A minibinder for a PadR family transcriptional regulator

The starting design is a 74-residue, three-helix minibinder set against a mostly helical surface of its target, a PadR family transcriptional regulator. All structures and effects described here are predictions, and none rests on measurement.

Target sequence: MNLSKDLMAASSTPIVLGVIAEGETYGYEIVKRVEELSGGILTWTDGMMYPLLHRLEKQGYLVARWRLADSGRKRKYYAITDLGKQAILEQRQQWRVINNALNTLWNNPYDFQPA

Starting design: GTELLDDFIAVNARQARAGGSRYWGEAYRAFSDLRRRIDSGESSEEEIERLYEAASHFFFAAFFFTLNARLPDQ

Computed backbone of the complex, before any changes:
Amino acid sequence: MNLSKDLMAASSTPIVLGVIAEGETYGYEIVKRVEELSGGILTWTDGMMYPLLHRLEKQGYLVARWRLADSGRKRKYYAITDLGKQAILEQRQQWRVINNALNTLWNNPYDFQPA
Amino acid sequence: GTELLDDFIAVNARQARAGGSRYWGEAYRAFSDLRRRIDSGESSEEEIERLYEAASHFFFAAFFFTLNARLPDQ
């Protein structure tokens, strides 16, 4: 069994917004947080992460600031905007609906059929 | 195969015990039930794949709600 690529793609935006909503952070920390929370099941790459972050910034869900790390290296920190927080709240309602439907169907697996 | 399924069961159990979102408990039960069905042989391979996809939705829901526990509800 393999994790669905379509489900991963659909879930990546709400997960990334959620991680940044915990507090301002940068790409490496986001990947690390996702890996920790998933127990190593989700191992995202920079090639998957940074295009998504760029897109969310362009959409106004994130703002970015360059900061100097203790090492002397610049890192791009992302913070969630009010628009991004609103997007999360809308996603919460959608995921509740899906989750409730799946709970109903899971309790009756032999009745799980397209309408 | 089943190694990924066991990984799901383990992570969901750990997160539920840590007092995270209640959705980890839902994901744990879904994957545990799926494991039981595979072990019993009572479900077809096609049915197992459908149930696996449904159980994966519980896993991602648990992610989302855990990450957003601090945001006020509308």

Binder helix 3 lays F58, F59, F60, F63, F64, F65 and L67 across the target's helices. Helix 1 covers the loop around target I41, helix 2 meets target N99, N103 and W106, and the tail reaches target R92 and R96. Every change is made to the template, meaning the best binder so far.

1. F63Y. Predicted outcome: a large loss of affinity. Binder F63, on helix 3, sits among target I15, V34, L37, S38 and L42. The variant cannot be placed reliably, perhaps because this mostly nonpolar patch has little room for an added hydroxyl.

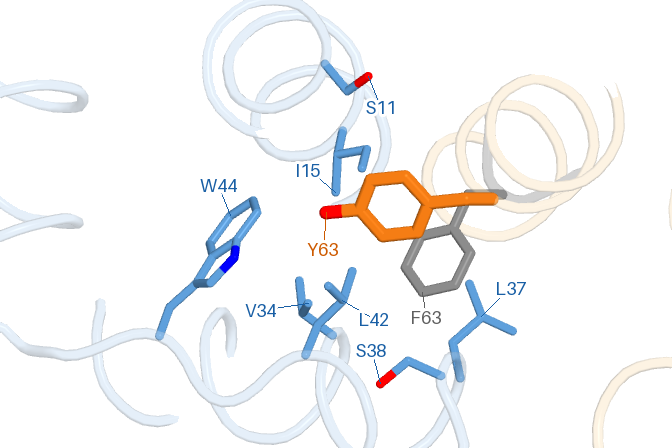
F63Y overlaid on the template's pose near target I15, V34, L37 and L42, with the old side chain gray, the new one orange and target residues blue. Each close-up shows one of several predicted models, with close polar atoms joined by dashes; only those that persist from model to model count as bonds in the text.

2. The L5F and F64R variant's predicted grip is far looser than the template's. Binder L5, on helix 1, touches target M1, while F64, on helix 3, lies against target P14, I88, Q91, R92 and W95. No dependable arrangement emerges afterward. A positive charge beside target R92 is a plausible cause, but neither change is tested alone.

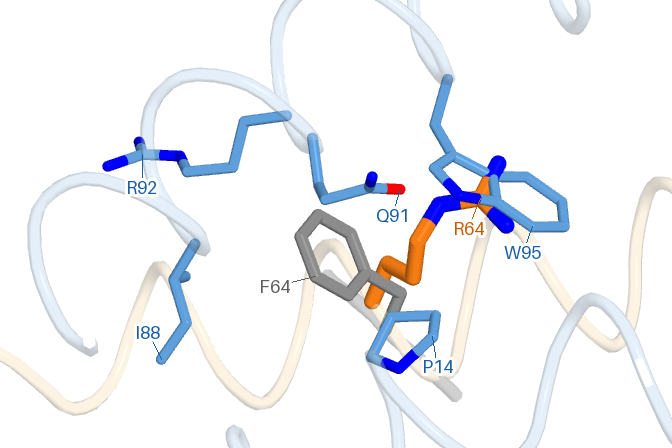
F64R overlaid on the template's pose, with target P14, I88, Q91, R92 and W95.

3. Modeling suggests that E47Y costs the binder much of its affinity. Binder E47, on helix 3, has no lasting contact with the target, and the variant's placement is uncertain, so the contacts do not explain the loss.

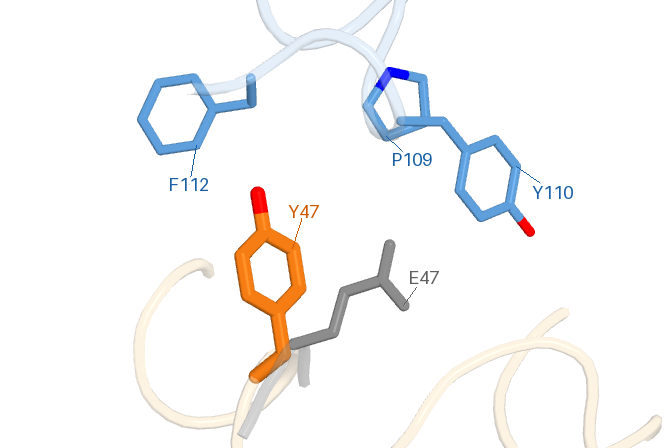
E47Y overlaid on the template's pose, with target P109, Y110 and F112.

4. L5M with V11S is predicted to be strongly unfavorable for binding. On binder helix 1, L5 meets target M1 and V11 rests against target S38 and G39. The variant has no clear fit. Serine may give poorer nonpolar cover than valine, though its effect cannot be separated from the methionine's.

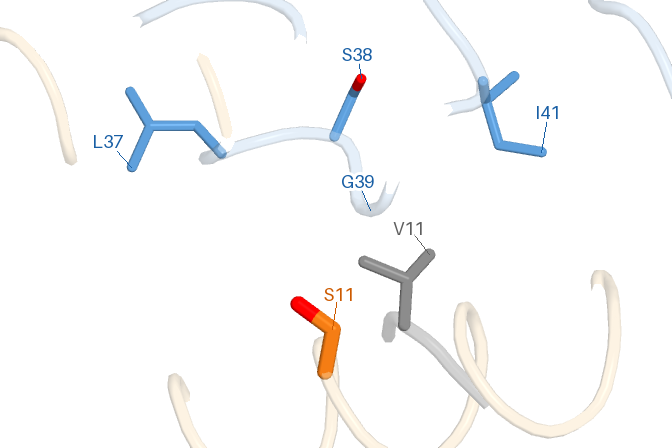
V11S beside target L37, S38, G39 and I41.

5. G1W appears to impair binding in the model. The glycine at the binder's N-terminus only grazes target M1. Where the bulky tryptophan would settle is unresolved, leaving the loss unexplained.

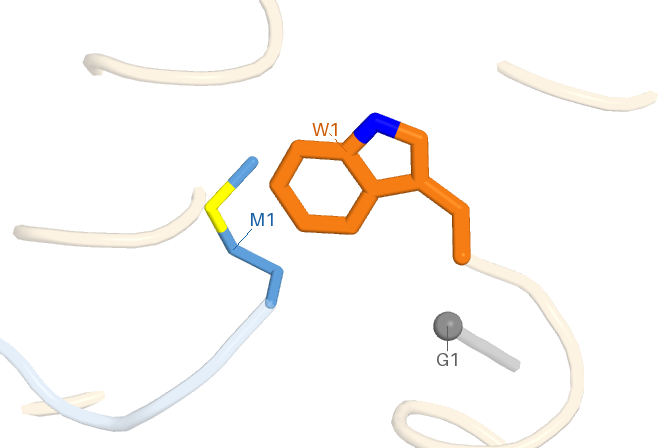
G1W beside target M1.

6. Predicted affinity after N68I and P72W is sharply reduced. Binder N68, on helix 3, touches target I88, and the backbone of P72, in the tail, hydrogen-bonds to target R92. The new contacts cannot be assigned. Losing either the polar side chain or proline's restraint on the tail could be responsible.

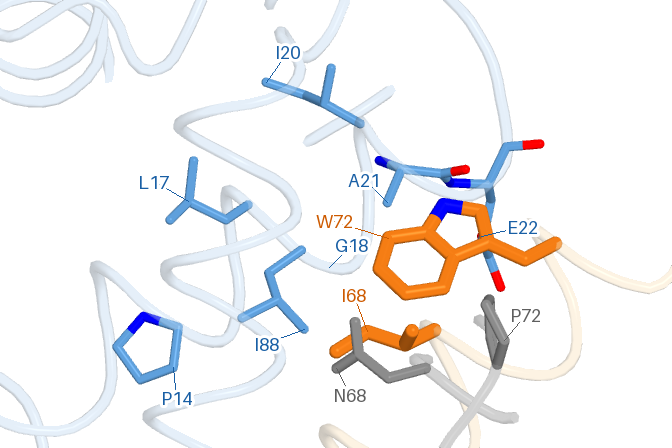
N68I and P72W overlaid on the template's pose, near target P14, G18, A21, E22 and I88.

7. F58I. Predicted outcome: a loss of affinity. Binder F58, on helix 3, spans target N99, L102, N103 and W106. The variant's position is unreliable, but isoleucine is probably too compact to cover these successive helical turns as a ring does.

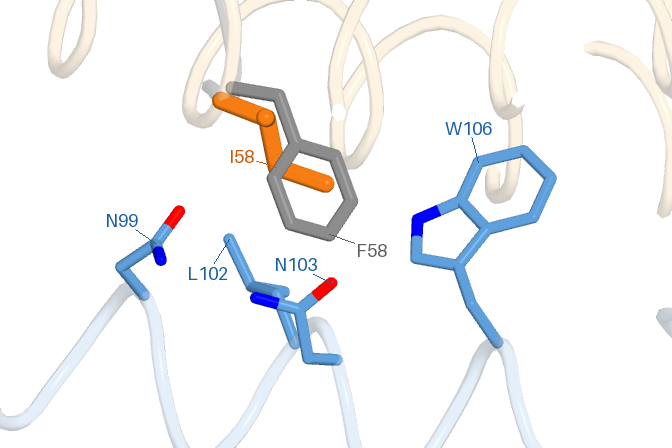
F58I facing target N99, L102, N103 and W106.

8. The D7F variant's computed grip is looser than the template's. Binder D7, on helix 1, leans on target I41. Phenylalanine might seem a natural partner for isoleucine, yet no convincing complex forms, and the contacts offer no reason.

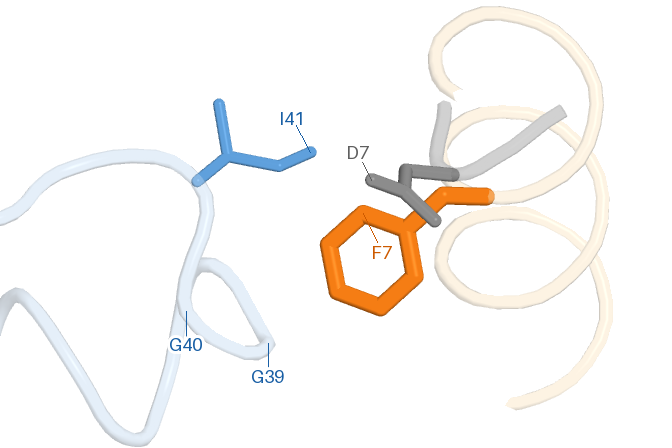
D7F beside target G39, G40 and I41.

9. Modeling suggests that N68T brings a large gain in affinity. Threonine keeps the contact with target I88 and adds a hydrogen bond to target R92. In the binder's tail, L71 and P72 lose their backbone bonds to that arginine, and D73 no longer packs against it. Holding target R92 from a helix may be worth more than holding it from a flexible tail. This variant becomes the template.

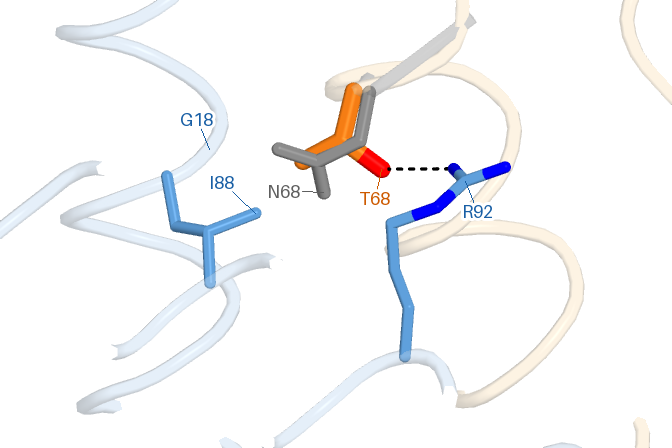
N68T with target G18, I88 and R92.

10. F8V is predicted to be unfavorable for binding. Binder F8, on helix 1, reaches target L3 and I41, whereas valine reaches only I41. Binder V11 also picks up target I41, and binder F59 loses target S38. Valine may be too short here, and its branching near the backbone is less suited to a helix.

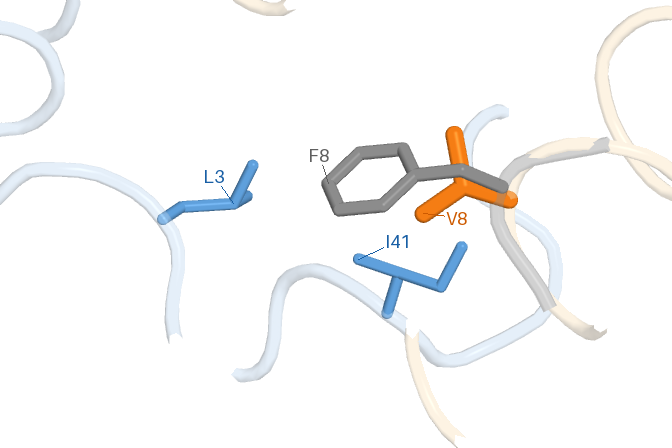
F8V with target L3 and I41.

11. H57W with F58Y appears to have little effect on modeled binding. On helix 3, tryptophan keeps histidine's contacts with target L7 and L102 and adds W95 and I98. Tyrosine gives up target N99 but hydrogen-bonds to target N103 and the backbone there and at L102. Meanwhile, binder D33 and T68 lose their hydrogen bonds to target W106 and R92, respectively. Gains and losses may cancel, and neither change is kept.

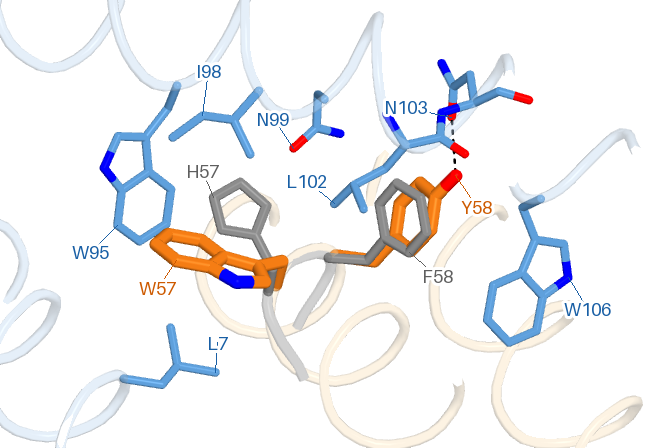
H57W and F58Y with target L7, W95, I98, L102 and N103.

12. Predicted affinity after E26Y and L34V, both on helix 2, is improved. Binder E26 hydrogen-bonds to target N99 and N103, while tyrosine instead lies against N103. Binder L34 only brushes target M1 and W106, while valine settles against M1. Binder Y23 gains a hydrogen bond to target N100, although binder L4, A55 and F59 lose target N2, W106 and S38, respectively. Better local packing may explain the gain, but neither change can be credited alone. Both enter the template.

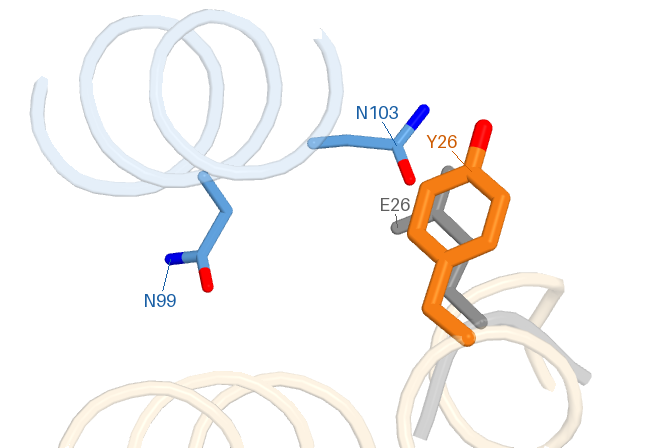
E26Y with target N99 and N103.

13. F8L. Predicted outcome: a gain of affinity. Like valine, leucine keeps target I41 and loses L3, so that loss alone cannot explain F8V. Here binder Y52 takes up target L3, and binder L4 and V11 gain target N2 and I41. Binder F60, F63 and L67 lose target L3, V34 and R33, respectively. Leucine may fit more easily than a ring while offering more reach and helix stability than valine, though the templates differ. F8L is carried forward.

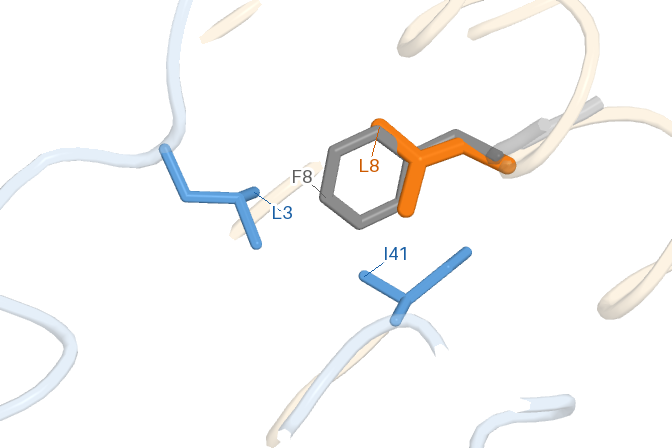
F8L with target L3 and I41.

14. The F63I variant's predicted grip is tighter than the template's. Isoleucine retains target I15 and L37 but releases S38 and L42. Nearby, binder F59 trades target L42 for S38 and I41, and binder V11 moves from target I41 to G39. Together with F63Y, this suggests a tight site suited to a compact nonpolar side chain. F63I joins the template.

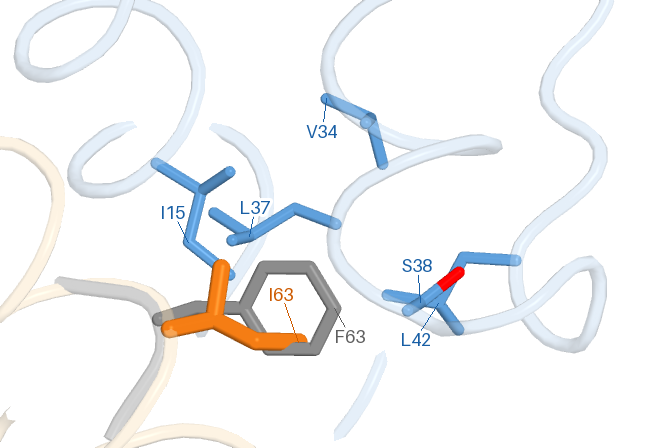
F63I among target I15, V34, L37, S38 and L42.

15. Modeling suggests that with L67T the binder retains about the same affinity. On helix 3, threonine keeps target G18, V19 and E22 but lacks leucine's reach to I15, R33 and L37. Binder W24 and T66 also lose target L37. New contacts from binder F59 to target L42 and binder A61 to target W95 may compensate. The template keeps leucine.

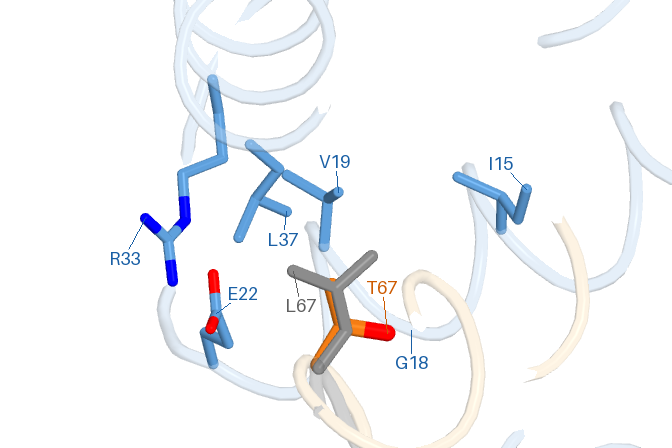
L67T with target I15, G18, V19, E22, R33 and L37.

16. R70E is predicted to be roughly neutral for binding. Binder R70, in the tail, only skims target E22, and glutamate makes no persistent contact, which probably explains why reversing the charge matters little. Binder A54 gains target W106, while binder F58 loses its backbone hydrogen bond to target N99. The change is not kept.

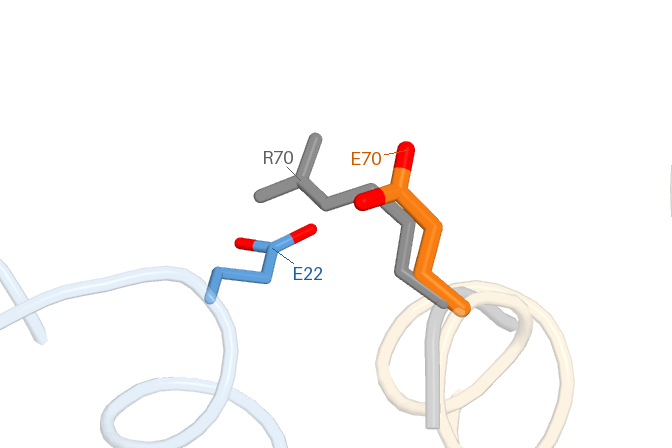
R70E near target E22.

The best design overall is variant 14, which carries F8L, E26Y, L34V, F63I and N68T and is predicted to bind far better than the start.

Final design: GTELLDDLIAVNARQARAGGSRYWGYAYRAFSDVRRRIDSGESSEEEIERLYEAASHFFFAAIFFTLTARLPDQ

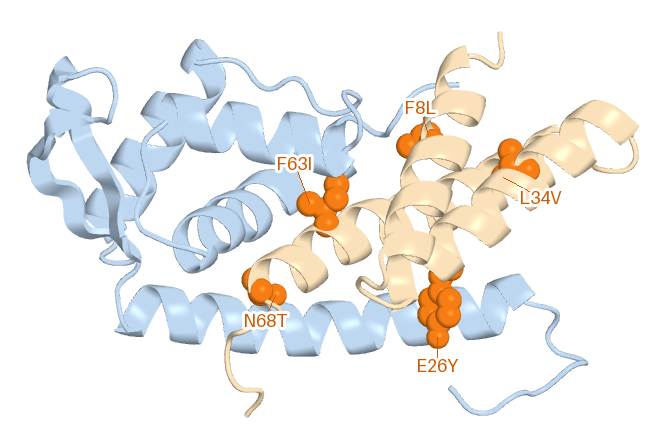
The final complex, with the target pale blue, the binder pale orange and side chains that differ from the start as orange spheres.

The predictions favor a largely hydrophobic face on binder helix 3. An aromatic ring suits position 58, against target L102 and N103, and binder F60, F64 and F65 surround target W95, although none of these last residues is varied alone. Position 63 favors a compact nonpolar side chain against target I15 and L37. Position 68 favors threonine, which can both touch target I88 and hydrogen-bond to R92, while position 67 accepts leucine or threonine. On the other helices, the predictions favor leucine at position 8, beside target I41, and binder Y26 paired with V34.

They argue against tyrosine at binder position 63, isoleucine at 58, valine at 8, and the aromatics tried at 1, 7 and 47. F64R, V11S, N68I and P72W also warrant caution, though each is seen only alongside another change.